# Designing a minibinder against a Por secretion system sorting domain

A protein surface made of β-strands poses a two-part chemical problem: a partner must satisfy exposed backbone groups along the edge while fitting the mixture of polar and nonpolar side chains on the face. Here the target is a Por secretion system C-terminal sorting domain-containing protein from Epilithonimonas, possibly just one domain of it.

Target sequence: MVTLAADNSGKNGILIYKDNENFIVKSENNLDEVSVYDTVGRLIYISKNAKKEVLINKNNLPEGMYIIKAISRNTTITKKVLK

The starting minibinder, 94 residues long: DDDDLELEAILEKKSDGSYEVTITINGKKMKYRMHVYAEGPISEEDVQNMLVGILLAINKNPIILRYFLEEKLVPLRYEKDGRTFYILLELIEQ

Backbone model:
């Protein structure tokens, strides 16, 4: 179906992207935290379940800009994403 | 606010305890050594949260955006929970 480039974002094994229903975070190592912030920095989602993949349903989120933060090992990646 | 602006930041904690941040703006990558100053202790979580604030600031403030695009030293102020942190990003690679 949809193929992601291996070098889409973050070179430390963390990929942040989206499909029609979700923001998606994948990692080669366990994700210690994935969190989502709105335009004013309000925390709207957080997951600390130590998984290698986190799906964040965006259907109920207003259209606009969000910041996704993902933490794994010694690396933190933040990325602006649009719904 | 610029919805077309592509923004990403990657924070790496080095083995010696120092921090490096790579900021990507519309495909242009800039790597910085990150210095953080505050009264009281500075936790790893504090520094991780600063990245969110930095991207929001670049997205909303064209003066800050210009600093990242054009300057070798980017001085920032970050406030959270009644504490003030001073951040200096020192360009080391682009």
């Amino acid at each position: 179906m949809v193929t992601l480039a291996a070098d889409n974002s973050g070179k430390n094994g963390i990929l942040i992207y989206k499909d029609n229903e979700n923001f998606i975070v994948k990692s080669e190592n366990n994700l210690d935290e994935v969190s989502v912030y709105d335009t004013v920095g309000r925390l709207i989602y957080i997951s600390k379940n130590a998984k290698k993949e986190v799906l964040i349903n965006k259907n109920n989120l207003p259209e606009g800009m969000y910041i996704i933060k993902a933490i794994s090992r010694n690396t933190t990646i933040t990325k602006k994403v649009l719904k | 606010d610029d919805d077309d602006l592509e923004l990403e930041a990657i924070l790496e904690k080095k083995s010696d305890g120092s921090y490096e941040v790579t900021i990507t703006i519309n495909g242009k990558k800039m790597k910085y050594r990150m210095h953080v100053y505050a009264e009281g202790p500075i936790s790893e979580e504090d520094v991780q949260n600063m990245l969110v604030g930095i991207l929001l600031a670049i997205n909303k403030n064209p003066i800050i955006l210009r600093y990242f695009l054009e300057e070798k030293l980017v001085p920032l102020r970050y406030e959270k929970d009644g504490r003030t942190f001073y951040i200096l990003l020192e360009l080391i690679e682009q």

All structures, and all gains, losses and ties, are computed rather than measured.

The binder's first strand pairs with the target's backbone from N74 to K80, while its first helix lies across target Y37, I67, K69 and their neighbours. Each trial is compared with the parent sequence, meaning the best design so far. Substitutions always refer to the binder.

## Trial 1: V52K

What does lysine do in place of valine in the first helix? Predicted affinity decreases sharply. Valine packs against target Y37, I67 and K69, whereas lysine keeps only Y37, and binder L55 also loses I67. A long, charged side chain probably suits this compact, nonpolar niche poorly, especially beside another lysine.

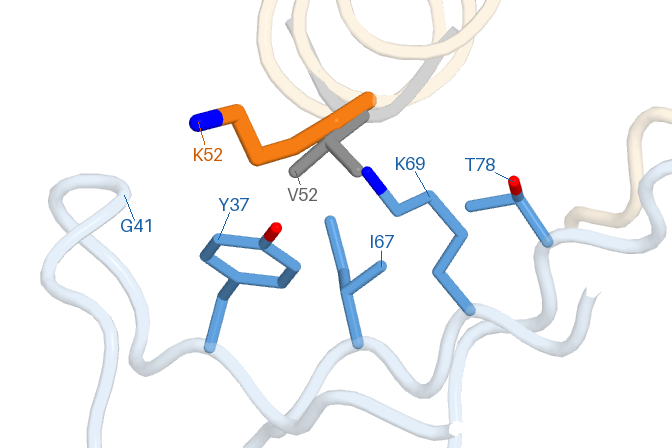
V52K near target Y37, I67 and K69, with the old side chain gray, the new one orange and target residues blue. Only one of the repeated predictions is pictured each time, with dashes for its possible hydrogen bonds; the discussion ignores those that don't recur across predictions.

## Trial 2: K13L

How does leucine compare with lysine in the first strand? It underperforms in silico. Both residues make the same backbone hydrogen bonds to target N74, so the contacts do not explain the decrease. The position may prefer a polar side chain.

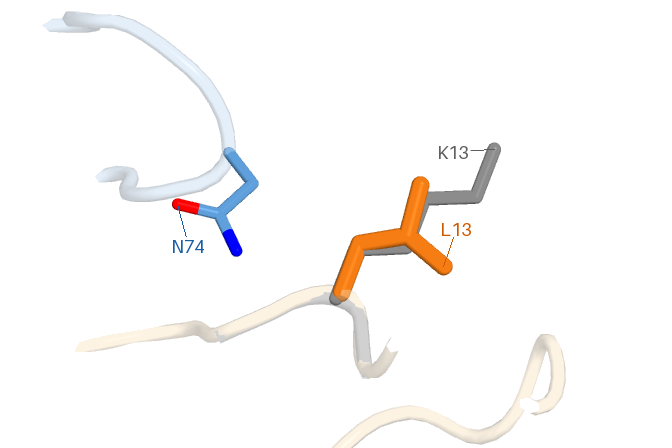
K13L beside target N74.

## Trial 3: Q48W

What follows when a glutamine in the first helix becomes tryptophan? Predicted affinity falls steeply. Tryptophan retains the packing on target I71 and T76 and adds a hydrogen bond to T76, but binder L51 loses contact with target T78. The bulky ring may disturb how the helix sits.

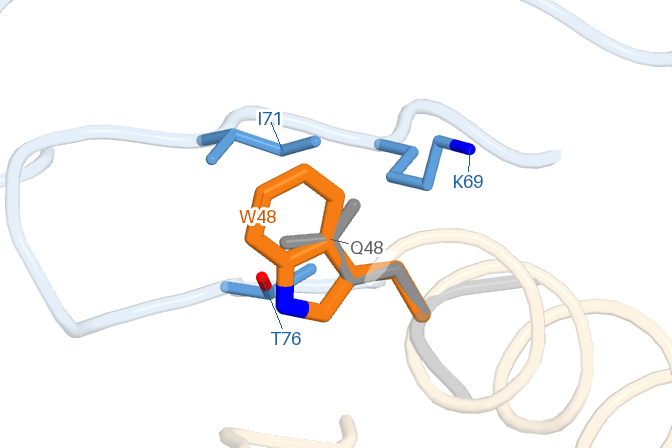
Q48W with target K69, I71 and T76.

## Trial 4: I10K

What is the effect of a positive charge at position 10 of the first strand? Predicted affinity is essentially unchanged. Lysine packs on target I77, as isoleucine does, and also reaches T75. Its hydrocarbon stem can apparently stand in for isoleucine.

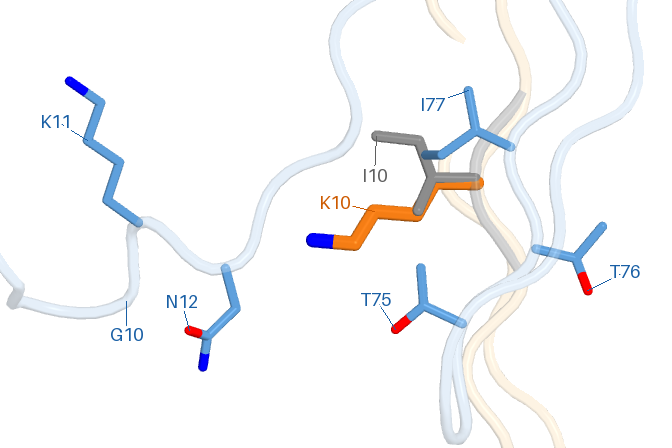
I10K near target T75 and I77.

## Trial 5: I10V

And valine at the same position? It ties with the parent sequence in silico. Although one carbon smaller, it still touches target I77. Both trials suggest a tolerant position, and I10 stays.

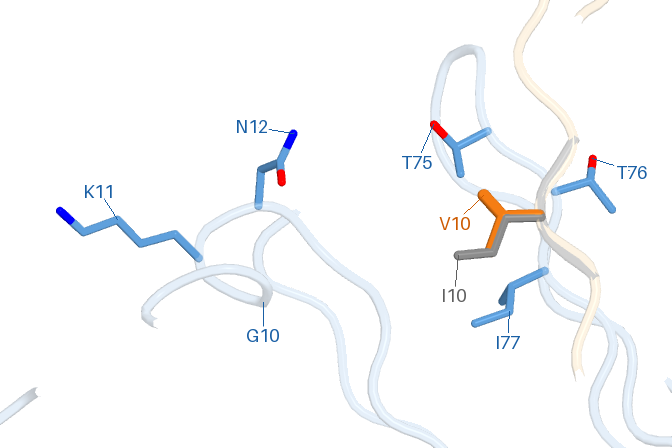
I10V near target I77.

## Trial 6: L51T and N59Q

How do two substitutions in the first helix fare together? The pair outperforms the parent sequence in silico and is carried forward. Position 51 trades leucine's packing on target T76 and T78 for a threonine hydrogen bond to T78. At 59, the longer glutamine keeps the hydrogen bond to target K80, and its packing shifts from K80 to M65.

Matching one hydroxyl-bearing residue with another could help, as could the added reach, but neither substitution is tested alone.

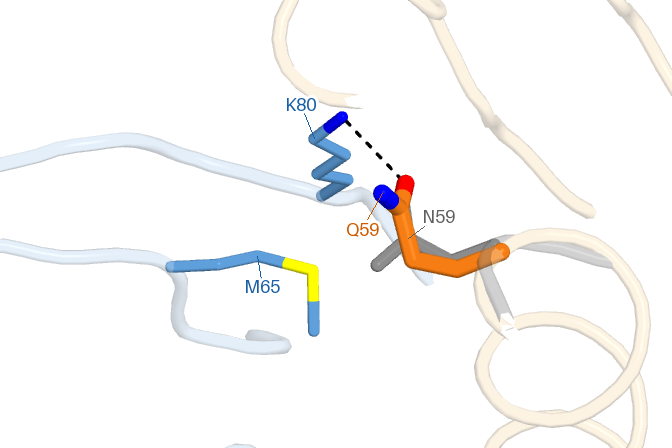
N59Q with target M65 and K80.

## Trial 7: A9L

What happens when an alanine in the first strand grows to leucine? Predicted affinity holds steady, and A9 stays. The backbone hydrogen bond to target T78 persists, presumably because it depends little on the side chain. Binder T51 gains packing on T78 and L55 on target K80, without evident benefit.

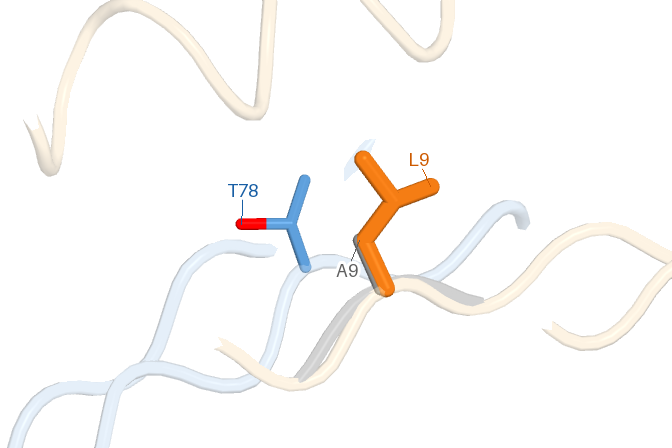
A9L beside target T78.

## Trial 8: L11Y and K13L

What comes of pairing tyrosine at 11 with leucine at 13? The design underperforms badly in silico. Both strand positions keep their backbone bonds, to target T76 and N74 respectively, and tyrosine still packs on T76, so the contacts offer no explanation. K13L is already unfavorable alone on the earlier parent sequence. The ring may add a penalty, but its share is not isolated.

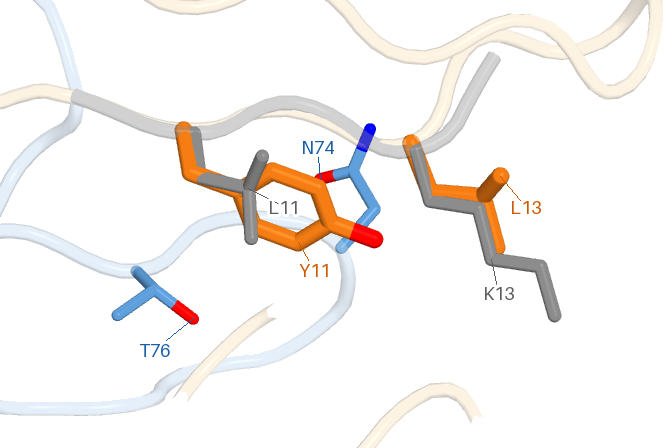
L11Y and K13L with target T76 and N74.

## Trial 9: Y67Q

What does glutamine do in place of tyrosine in the second helix? Predicted affinity increases, and Y67Q joins L51T and N59Q in the parent sequence. Neither residue contacts the target consistently, and the only interface change is that binder L55 loses target I67. The contacts leave this gain unexplained, though an effect on the binder's own fold is conceivable.

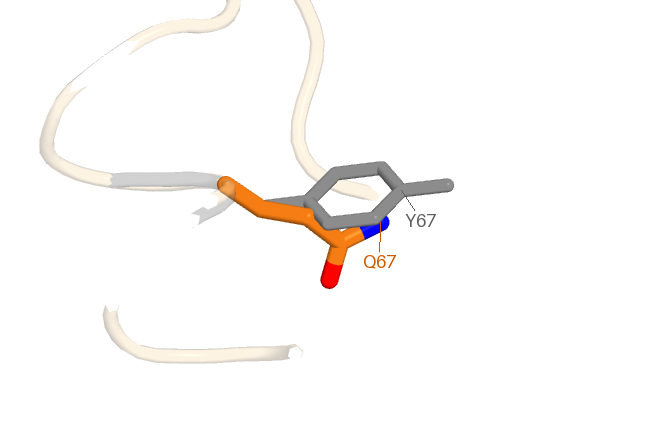
Y67Q, with no target residue close enough to be drawn.

## Trial 10: L55F

How does an aromatic ring at position 55 of the first helix compare? It brings a large decrease in predicted affinity. Leucine packs on target T78 and K79, and phenylalanine adds I67 and K80. However, binder Q48 loses its packing on target T76, and V52 loses target K69. The ring may prop the helix away from its other contacts.

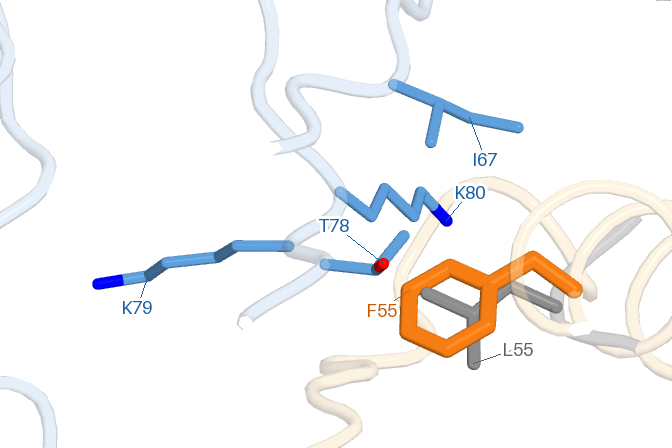
L55F among target I67, T78, K79 and K80.

## Trial 11: E12Q

What is the result of removing a negative charge from the first strand? The computed effect is neutral, so E12 remains. Glutamate only grazes target K11, N74 and T75, while glutamine forms a hydrogen bond to target N12. Such a peripheral bond may be worth little when water can serve equally well.

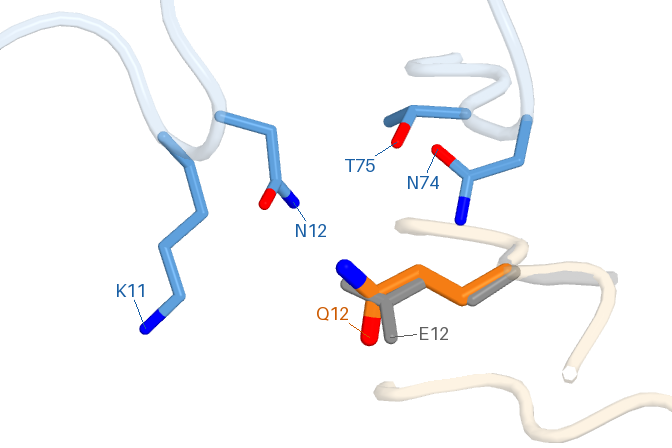
E12Q near target K11, N12, N74 and T75.

## Trial 12: V52S and L55N

What if two nonpolar residues in the first helix turn polar? Predicted affinity drops dramatically, and the binder adopts a different pose. Serine gives up valine's packing on target Y37, I67 and K69 and merely brushes target V2. Asparagine loses target T78 and K79 and finds no lasting partner. The original pair probably anchors the helix, although this trial cannot apportion the loss.

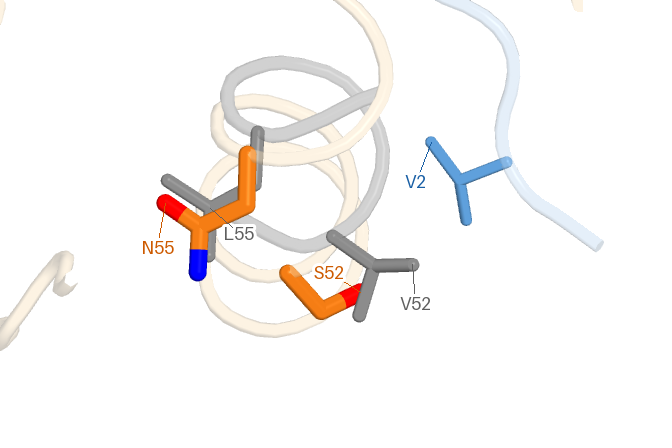
V52S and L55N with target V2, the old binder overlaid on the new pose.

## Trial 13: K13R and L56M

How do arginine in the strand and methionine in the first helix perform together? They come out level with the parent sequence in silico and are not kept. Arginine preserves the positive charge and the backbone bonds to target N74. Methionine holds on to target I67 while exchanging T39 for V40 and G41. Both conserve the original chemistry, which may explain the tie, though opposing effects could cancel.

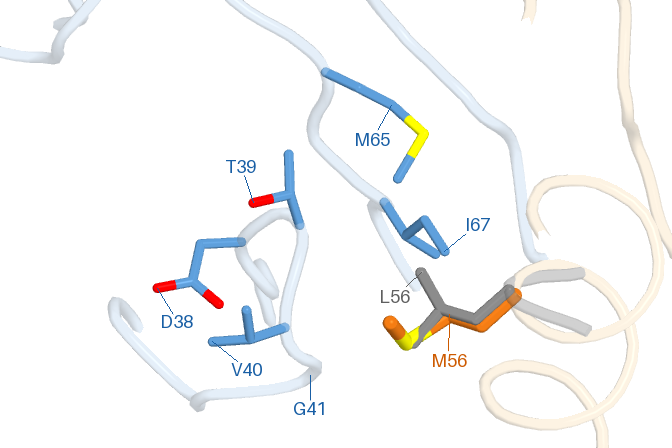
L56M near target T39, V40, G41 and I67.

## Trial 14: L7A

What does shortening a leucine in the first strand do? Predicted affinity decreases. The backbone hydrogen bond to target K80 survives, but the packing against that lysine disappears, and binder L55 regaining target I67 does not compensate. Leucine likely contributes by covering the nonpolar stem of K80.

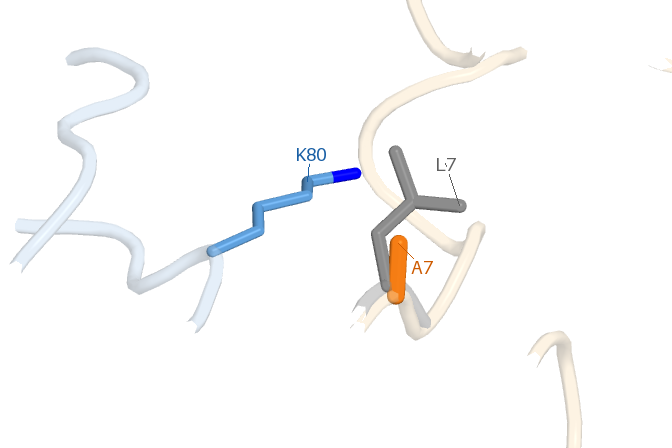
L7A beside target K80.

## Trial 15: A9L

How does A9L fare now that the parent sequence carries Y67Q? Again, predicted affinity hardly moves. The backbone bond to target T78 remains, while binder E8, T51 and L55 gain packing on target K79, T78 and I67, respectively. Extra contacts need not mean a better design, and A9 is retained.

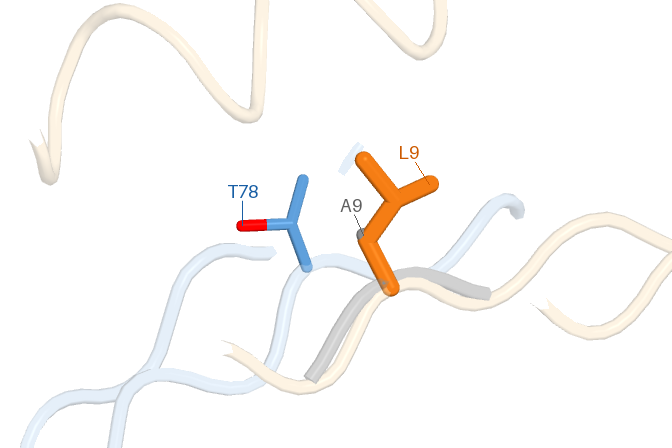
A9L with target T78.

## Trial 16: D3Q

What follows from replacing an aspartate in the N-terminal loop with glutamine? The two designs perform alike in silico, and D3 stays. Aspartate packs on target L82 and makes a backbone hydrogen bond to K80, whereas glutamine scarcely reaches K80. Binder D2 also loses its bond to K80. These loop contacts seem to contribute little.

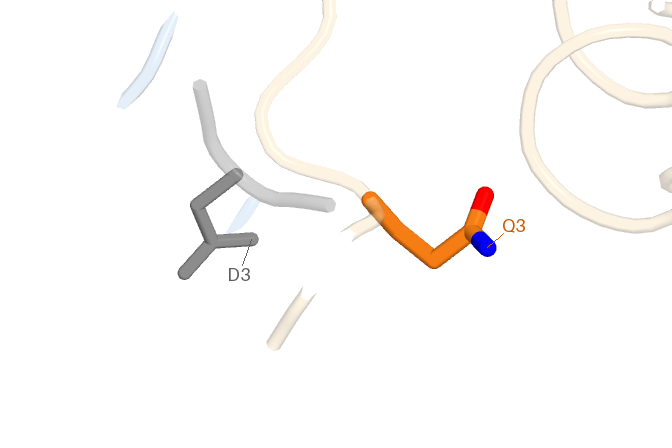
D3Q, with the old binder overlaid on the new pose and no target residue near enough to be drawn.

## Trial 17: L55G

What happens with glycine at position 55? The variant underperforms by a wide margin in silico. Packing on target T78 and K79 vanishes, leaving only a faint touch on I67. Glycine probably leaves a gap and loosens the helix. Taken with the phenylalanine and asparagine variants, this suggests a need for a nonpolar side chain of about leucine's size.

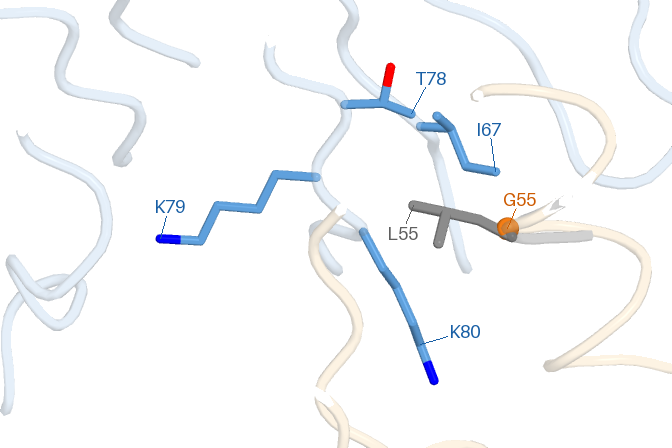
L55G near target I67, T78, K79 and K80.

## Trial 18: Q48N and L56P

How does the first helix respond to asparagine at 48 and proline at 56? Predicted affinity decreases greatly. Asparagine hydrogen-bonds to target T76 but loses glutamine's packing on I71 and T76. Proline keeps target I67 and loses T39. Elsewhere, binder E8 and L55 gain target K79 and I67, while D2 loses its bond to K80. Proline lacks the backbone NH that helices rely on, making it a plausible cause, but the two effects are not separated.

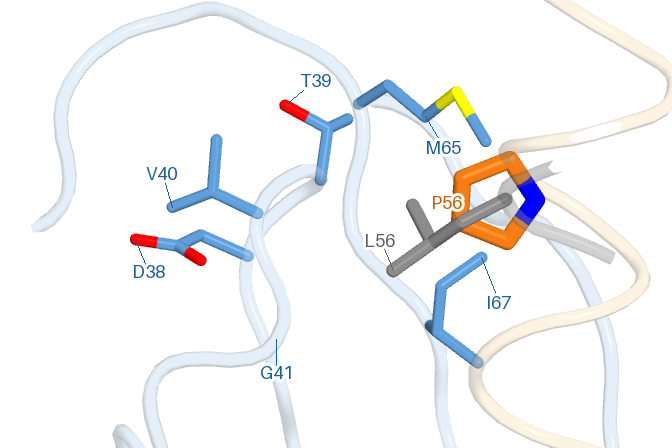
L56P near target T39 and I67.

## What this target wants from a binder

The best design overall comes from trial 9 and carries L51T, N59Q and Y67Q. It far outperforms the starting design in silico, and its interface is predicted with confidence.

Final sequence: DDDDLELEAILEKKSDGSYEVTITINGKKMKYRMHVYAEGPISEEDVQNMTVGILLAIQKNPIILRQFLEEKLVPLRYEKDGRTFYILLELIEQ

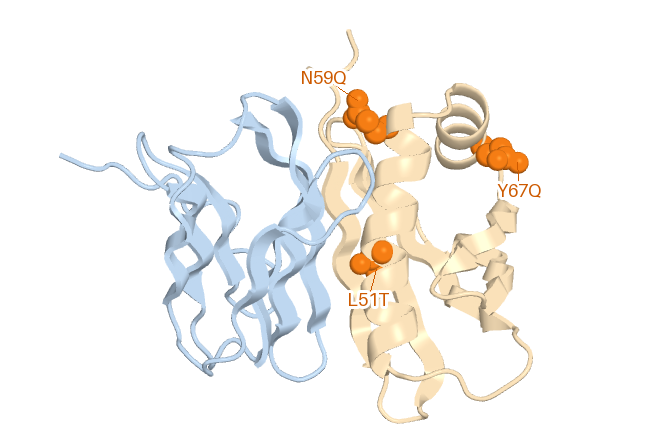
The final complex, with the target pale blue, the binder pale orange and the side chains that differ from the start as orange spheres.

The predictions favor a strand whose positions 7, 9, 11 and 13 pair with the backbone of target K80, T78, T76 and N74. Side chains matter here too: leucine is preferred to alanine at 7, and lysine to leucine at 13, while L11 is best kept on the limited evidence available. Positions 3, 9, 10 and 12 tolerate the alternatives tried.

On the first helix, the predictions favor closely fitted nonpolar residues: V52 against target Y37, I67 and K69, L55 against T78 and K79, and leucine or perhaps methionine at 56 against I67. Polar residues surround them. Binder Q48 lies on target I71 and T76, and the jointly favored T51 and Q59 hydrogen-bond to target T78 and K80. Binder N49 and K60, both untested, bond to target K69 and the backbone of T39. Away from the interface, glutamine is preferred to tyrosine at binder position 67.

The predictions disfavor large rings at 48 or 55, lysine at 52, glycine at 55, and polar residues at 52 and 55 together, and they give reason to be wary of proline in this helix. They favor preserving the fit of the whole helix over adding contacts at any one position.